# Fitting a nanobody to a DUF86 protein from Methanospirillum

The surface this nanobody covers is mostly helix. Near the target's N-terminus, one helix displays acidic side chains mixed with leucine, phenylalanine and histidine. Alongside it runs a stretch with exposed leucine and isoleucine. The target is a DUF86 domain-containing protein from Methanospirillum, and the nanobody meets it with all three CDR loops and some framework.

Target sequence: MRDWILFVEDIFHACGDIESYVKDLTYESFLDDKRTRDATVHNLLIIGESVKHIPSDILDSYPDIEWRKIAGLRDIIAHSYFNIKPSILWNIIVSKIHPLKNVAESILSEQAEEA

Starting nanobody: QVQLVESGGGLVQPGGSLRLSCAASGSDFGSNRNGWYRQAPGKQRELVAHINASDSALYADSVKGRFTISRDNAKNTVYLQMNSLKPEDTAVYYCNERRLSVYTGGILRIRINESWGQGTQVTVSS

Folding the sequences together gives this model.
């Protein structure tokens, strides 16, 4: 088994954590919850770093995910210090996280995980 | 700096069992991501088993149902229980730890760092 699958596992769990953190939040409550925003940023950095370690032929099998933008998100967040607009974070959460989690789960299932 | 030391390797007959241990020292706090890899002569090193921060395990198909990874965070020790051993399991087994590092300097960045043990030989032969 090639070990790049571990980076897919990290993506899957980071997406799940973000979904858990924002469950039942609105954009307005998200604005008022700095702890949740900081936790989301942390998990987005994990996702962006992890994508860099997945072979391109695997990523190319899932073209509905904008992998370049996800990898670039790490750089945008890291460069913006702690001043990234909450609206940017919220849009990523509501539009990108669940599809990415589903793709990560599909990749993990194809590798026949058994606990 | 983390140091990983494997133990429990040796010579065993086919169908036998071994338990490998990986003790971490110099670690600040319990590891989040640990794995066992093996390398047979002339082959690439391969992932055998992995346990993530949530205690979920992944196994290579060739060892599923025979090998079990576990972790004792109080002892900073990771184990690999190997049952029903086959000659093709003969390899040097390495434990691995992956840690996230966060650093700032005007840029917030996460890096994934690895530590490796020196390896322990497992030989399955009659």
């Amino acid at each position: 088994m090639r070990d790049w699958i571990l980076f897919v596992e990290d993506i899957f769990h980071a997406c799940g954590d973000i979904e858990s953190y924002v469950k039942d939040l609105t954009y307005e409550s998200f604005l008022d919850d700095k702890r949740t925003r900081d936790a989301t940023v942390h998990n987005l950095l994990i996702i962006g770093e992890s994508v860099k370690h997945i072979p391109s032929d695997i990523l190319d099998s899932y073209p509905d995910i904008e992998w370049r933008k996800i990898a670039g998100l790490r750089d945008i967040i890291a460069h913006s210090y702690f001043n990234i607009k909450p609206s940017i974070l919220w849009n990523i959460i509501v539009s990108k996280i669940h599809p990415l989690k589903n793709v990560a789960e599909s990749i993990l299932s194809e590798q026949a995980e058994e606990a | 700096q983390v140091q990983l030391v494997e133990s429990g390797g040796g010579l065993v007959q086919p169908g036998g069992s071994l338990r490998l241990s990986c003790a971490a020292s110099g670690s600040d706090f319990g590891s989040n991501r640990n794995g066992w890899y093996r390398q047979a002569p002339g082959k690439q090193r391969e992932l055998v088993a992995h346990i993530n921060a949530s205690d979920s395990a992944l196994y290579a198909d060739s060892v599923k149902g025979r090998f079990t990874i576990s972790r004792d965070n109080a002892k900073n020790t990771v184990y690999l229980q190997m049952n029903s051993l086959k000659p093709e399991d003969t390899a040097v087994y390495y434990c691995n730890e992956r840690r996230l590092s966060v650093y700032t300097g005007g840029i917030l960045r996460i890096r994934i760092n690895e530590s490796w043990g020196q390896g322990t030989q497992v030989t399955v032969s009659s």

Residues are numbered sequentially along each chain, without an antibody numbering scheme. Every structure and binding effect described here is a computational prediction, not a measurement. Each trial mutates the best design so far, called the parent, and is compared with it.

## Trial 1: S54K

Modeling suggests that the nanobody gains affinity with S54K. Serine at this CDR2 position makes no lasting contact, whereas lysine lies against the target's H13 and forms a salt bridge with its D17. A long, positively charged side chain plausibly reaches an acid that serine cannot. S54K joins the parent.

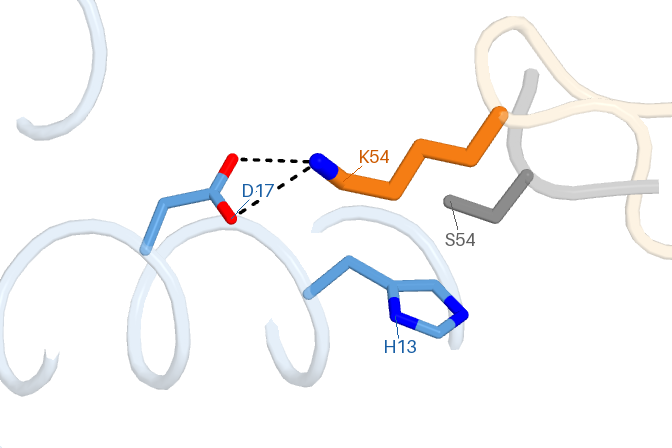
S54K with target residues H13 and D17; in the close-ups, the old side chain is gray, the new one orange and the target's residues blue. Dashes in these pictures mark polar contacts in a single prediction; the text follows the consensus of the predictions, so the two can differ.

## Trial 2: R33S/I107T

The predicted grip of the R33S/I107T variant neither tightens nor loosens appreciably. In CDR1, serine gives up R33's salt bridge to the target's D10, while in CDR3 position 107 trades target A78 for H79. The nanobody's R98 switches its own salt bridge from D3 to D10, which may cushion the loss. The parent is unchanged.

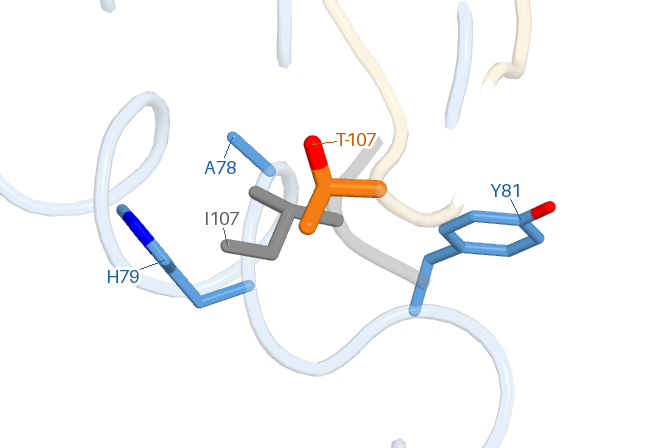
I107T with target residues A78, H79 and Y81.

## Trial 3: N52S/T104Y/L108P

The N52S/T104Y/L108P variant is predicted to bind about as strongly as the parent. Position 52, in CDR2, only grazes the target's E9 and H13 with either side chain. In CDR3, tyrosine at 104 finds target Y81, where threonine had no regular partner.

Proline at 108 rests against the target's A78 and Y81 but loses leucine's contact with L45 and its backbone hydrogen bond to A78. Gains and losses may cancel, and the trio is set aside.

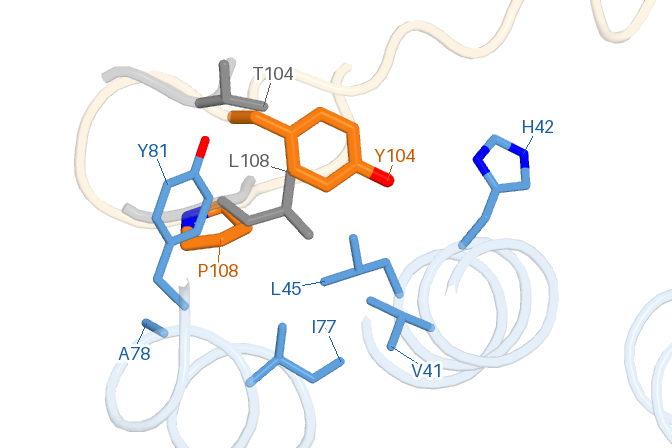
L108P and T104Y with target residues V41, H42, L45, I77, A78 and Y81.

## Trial 4: I112K

With I112K, the models point to a large loss of affinity. The parent's I112, in CDR3, lies against the target's F7 and E49, but the lysine variant cannot be placed reliably on the target. Although E49 offers an opposite charge, a hydrophobic side chain appears better suited to the neighboring phenylalanine ring. Isoleucine stays.

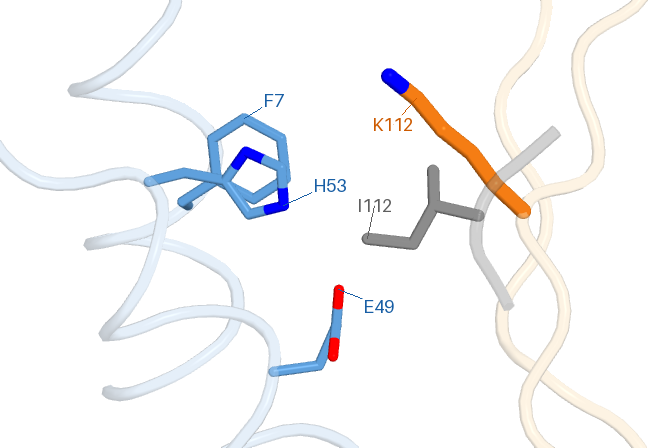
I112K with target residues F7, E49 and H53.

## Trial 5: N52S

N52S on its own leaves the modeled grip essentially as it is. Asparagine and serine both just brush the target's E9 and H13, so shortening this neutral, polar side chain seems to cost little and add little. The parent keeps its asparagine.

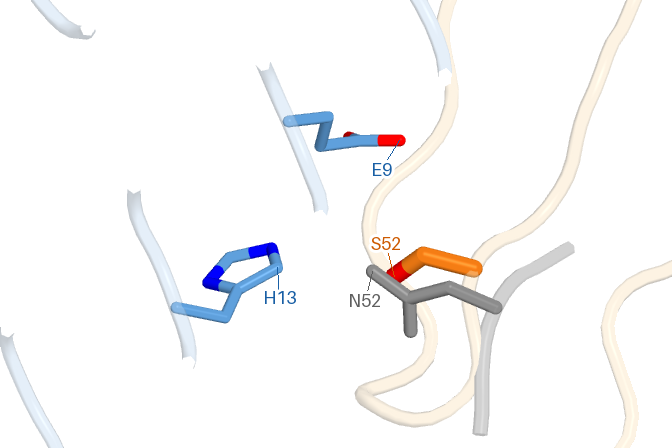
N52S with target residues E9 and H13.

## Trial 6: N52D/I110Y

The N52D/I110Y variant is expected to bind far less strongly than the parent. Its position on the target is uncertain, so only the old contacts offer clues. N52 sits near the target's E9, which could repel an aspartate. I110, in CDR3, nestles against target L45 and I46, where tyrosine may be too bulky. Either could be responsible, and both are dropped.

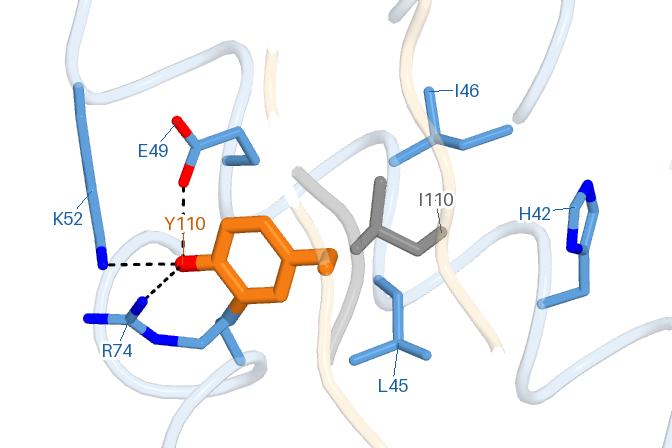
I110Y with target residues H42, L45, I46, E49, K52 and R74.

## Trial 7: Y59W

Modeling suggests that Y59W lowers affinity. Both rings at this CDR2 position make only glancing contact with the target's M1, and the losses appear nearby in the framework. The nanobody's L47 loses its backbone hydrogen bond to M1 and its contact with D3, and A60 lets go of M1. The larger ring may disturb how the target's N-terminus is seated. Y59 is retained.

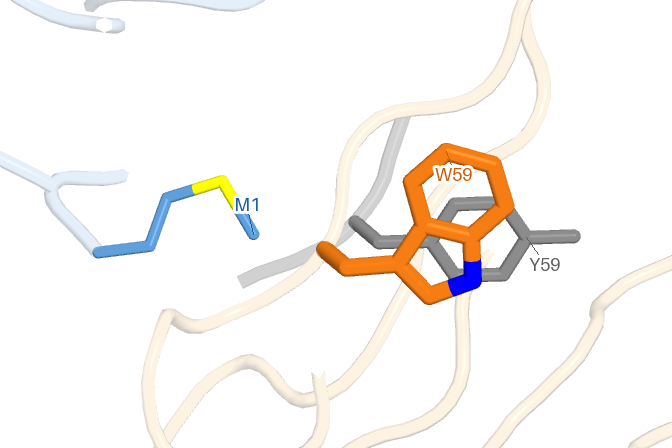
Y59W with target residue M1.

## Trial 8: Y59P/L108D

The computed grip of the Y59P/L108D variant loosens sharply. No dependable arrangement of the complex emerges. The parent's L108 touches the target's L45 and Y81, and aspartate would bring a charge into that largely nonpolar setting. Y59 hardly meets the target, but proline could distort the nanobody's backbone there. The two effects cannot be separated, and neither mutation is kept.

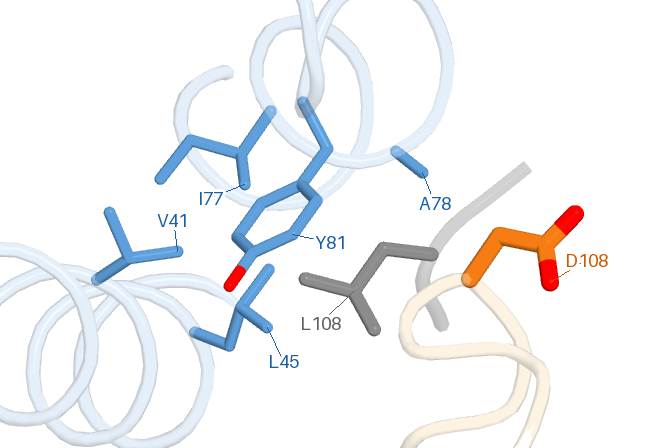
L108D with target residues V41, L45, I77, A78 and Y81.

## Trial 9: Y59V/I110K

For Y59V/I110K, predicted binding is much weaker than the parent's. The models again fail to settle on a binding position. Lysine replaces the isoleucine lying against the target's L45 and I46, and burying a charge there would probably be costly. Valine also removes the ring at 59, near target M1, so lysine may not be the only cause. The parent stands.

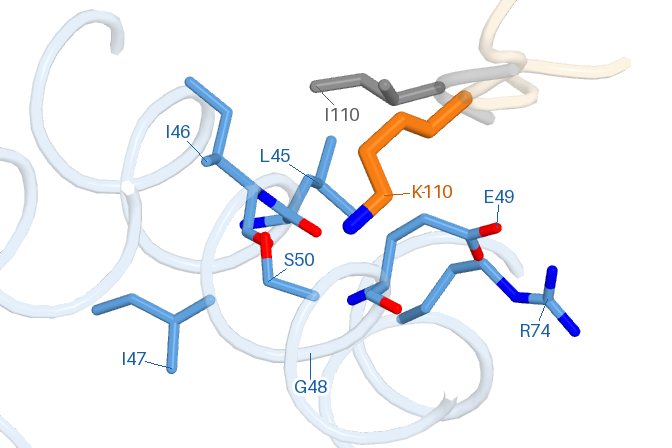
I110K, with the variant laid onto the earlier design's pose, beside target residues L45, I46, I47, G48, E49, S50 and R74.

## Trial 10: R98A/I110F

The nanobody is predicted to lose a great deal of affinity with R98A/I110F. In the parent's CDR3, R98 forms a salt bridge with the target's D3 and leans on F7, and alanine can do neither in the same way. Phenylalanine keeps position 110 hydrophobic but might crowd target L45 and I46. With no trustworthy model of the complex, these remain guesses. The pair is discarded.

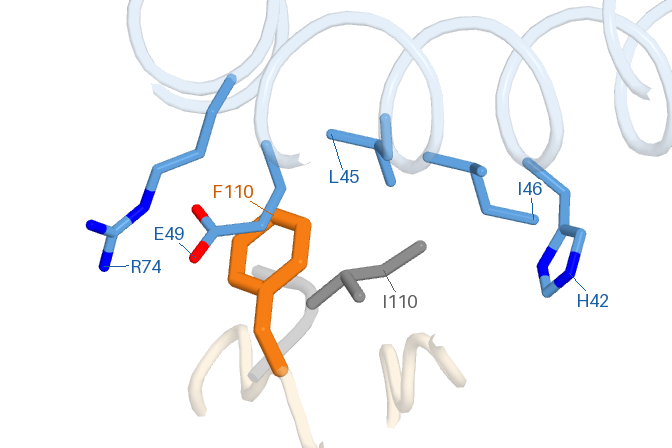
I110F with target residues H42, L45, I46, E49 and R74.

## Trial 11: H50F/L108Y

The modeled hold of the H50F/L108Y variant slackens greatly. Its placement is too uncertain to read new contacts. In the parent, CDR2's H50 rests against the target's L6, and L108 against L45 and Y81. Aromatic rings can suit such neighbors, so the trouble may be shape or size at either site. Neither mutation goes forward.

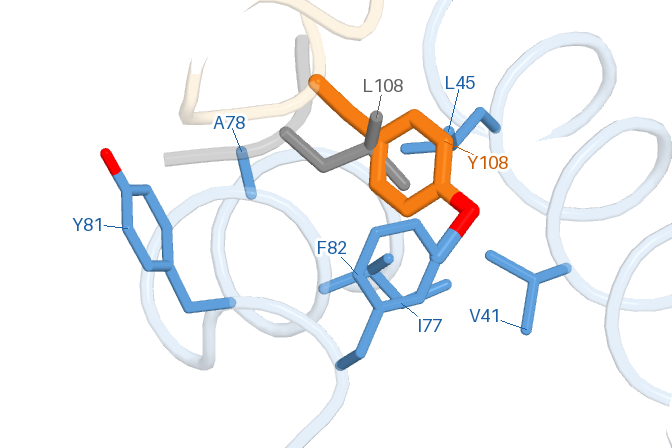
L108Y with target residues V41, L45, I77, A78, Y81 and F82.

## Trial 12: N52S/L108P/I110V

The N52S/L108P/I110V variant is predicted to bind far more strongly than the parent. Proline at 108 gives up target Y81 and the backbone hydrogen bond to A78, but fits against L45, I77 and A78. Valine at 110 keeps L45 and exchanges I46 for E49.

S52 still only skims the target's E9 and H13, yet the nanobody's S56 now hydrogen bonds to both. Its L58 moves from target M1 to E9, and A60 also leaves M1.

Compact hydrophobic residues in CDR3 may let the whole nanobody settle differently. N52S was neutral alone, as was the trio with T104Y in place of I110V. That makes valine a candidate, but it is never tested alone, so the credit belongs to the combination. All three enter the parent.

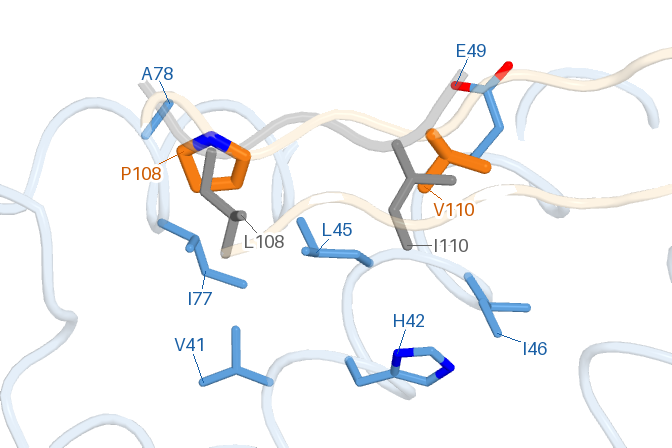
L108P and I110V with target residues V41, H42, L45, I46, E49, I77 and A78.

## Trial 13: I112K

On this new parent, modeling suggests that I112K reduces affinity. Isoleucine sits against the target's F7 and H53, while lysine keeps only a faint touch on F7. The nanobody's V102 also loses target L45, and P108 loses I77, despite fresh contacts elsewhere. The drop is smaller than in trial 4, but both results suggest that this site prefers a hydrophobic side chain. I112 remains.

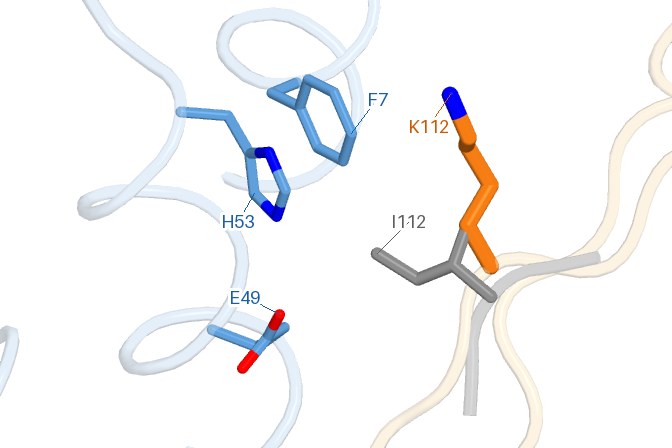
I112K with target residues F7, E49 and H53.

## Trial 14: S52D

The predicted grip of the S52D variant loosens. Aspartate makes more contact than serine, pressing against the target's E9 and H13 and hydrogen bonding to H13. However, it puts a negative charge beside E9, and the nanobody's S56 loses its hydrogen bonds to both residues. Repulsion and the displaced bonds probably outweigh the added contact, which also fits trial 6. Serine stays.

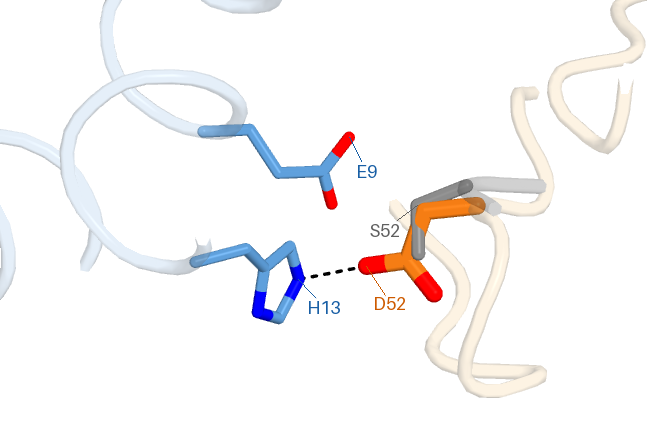
S52D with target residues E9 and H13.

## Trial 15: R98A

Tested alone, R98A is computed to bind far less strongly than the parent. The immediate contacts do not explain so large a drop: here R98 only grazes the target's L6 and F7, and alanine has no consistent partner.

Farther away, the nanobody's S56 loses its hydrogen bond to H13, L58 leaves E9 and P108 leaves I77, though R33 and L100 gain contacts. Arginine may help position the nanobody or offset the acidic surface. It is kept, and its removal could account for much of the result in trial 10.

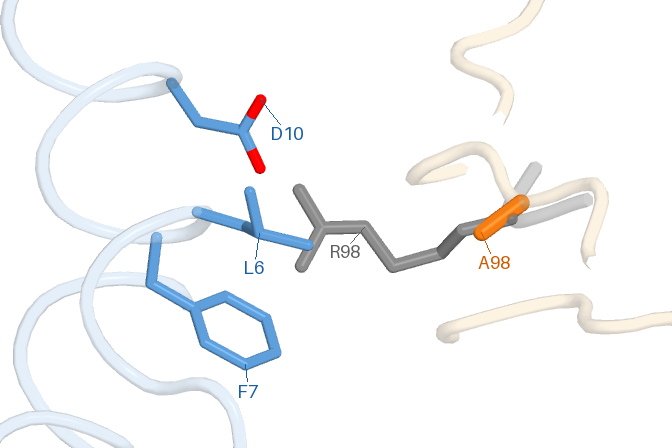
R98A with target residues L6, F7 and D10.

## Trial 16: L100Y/I107H

The models indicate a gain in affinity for L100Y/I107H. In CDR3, tyrosine at 100 preserves leucine's contact with the target's I46, lies against D10 and hydrogen bonds to D10 and S50. A ring tipped with a hydroxyl suits this boundary between greasy and polar surface. The nanobody's T104 also settles against target V41 and H42, and L58 regains M1.

Position 107 has no persistent contact before or after, so tyrosine is the likelier contributor, although it is not isolated. Both mutations join the parent.

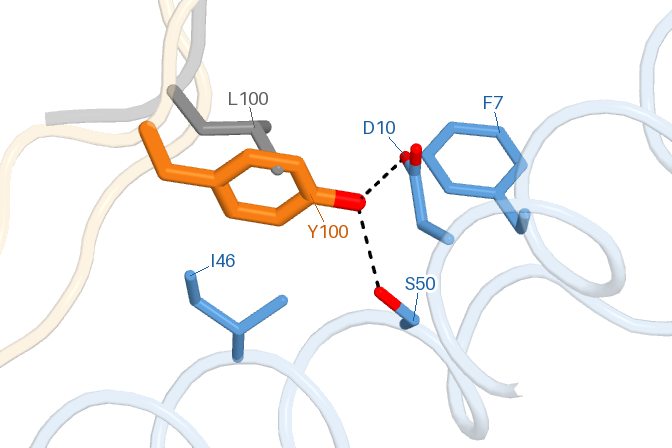
L100Y with target residues F7, D10, I46 and S50.

## Trial 17: N32K/T104Y

With N32K/T104Y, the modeled grip loosens. Position 32, in CDR1, has no regular target partner either way. Tyrosine at 104 replaces threonine's close fit against the target's V41 and H42 with a hydrogen bond to H42. Meanwhile, the nanobody's V102 loses I46 and S56 loses its bond to H13.

The ring may disrupt a fit that threonine lacked in trial 3, where T104Y was part of a neutral set, but N32K could also contribute. Neither is adopted.

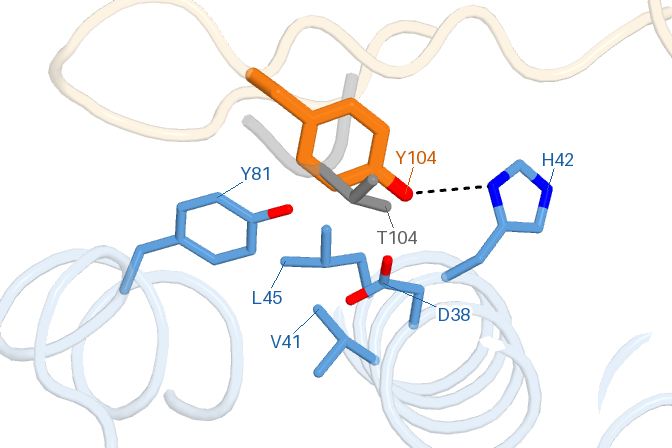
T104Y with target residues D38, V41, H42, L45 and Y81.

## The resulting design

The best design comes from trial 16 and carries N52S/S54K/L100Y/I107H/L108P/I110V. It is predicted to bind far better than the starting nanobody, with a confidently modeled interface.

Final nanobody: QVQLVESGGGLVQPGGSLRLSCAASGSDFGSNRNGWYRQAPGKQRELVAHISAKDSALYADSVKGRFTISRDNAKNTVYLQMNSLKPEDTAVYYCNERRYSVYTGGHPRVRINESWGQGTQVTVSS

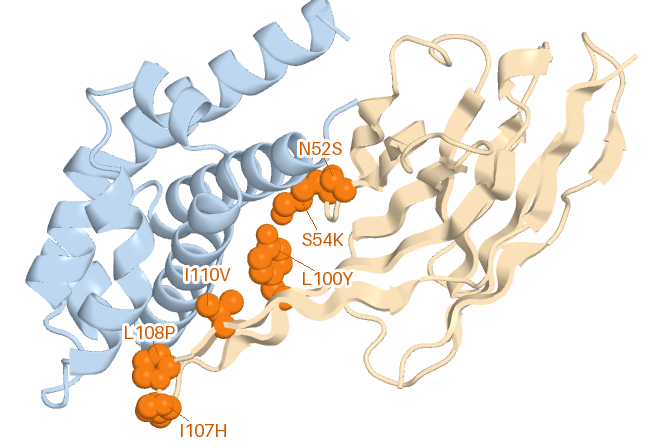
The whole final complex, with the target in pale blue, the nanobody in pale orange and side chains that differ from the start as orange spheres.

## What this target wants from a binder

Along the target's acidic helix, the predictions favor positive charges and hydrogen bond donors. The nanobody's K54 pairs with D17, R33 with D10 and R98 with D3. Of the arginines, R98 looks much harder to spare. Y37 hydrogen bonds to target D3, and S56 to E9 and H13, with a small, neutral residue nearby at 52. L47, H50 and L58 cover the area around target M1, L6 and E9.

On the neighboring hydrophobic surface, the predictions favor compact side chains in CDR3. V102, T104, P108 and V110 together cover the target's V41, H42, L45, I46, I77 and A78, while I112 meets F7, E49 and H53. Tyrosine at 100 bridges the two regions, touching target I46 and bonding to D10 and S50.

The clearest changes to avoid, according to the models, are alanine at 98, lysine at 112, aspartate at 52 and tryptophan at 59. Charged or aromatic residues at 108 and 110 also look unfavorable, though they appear only alongside other mutations.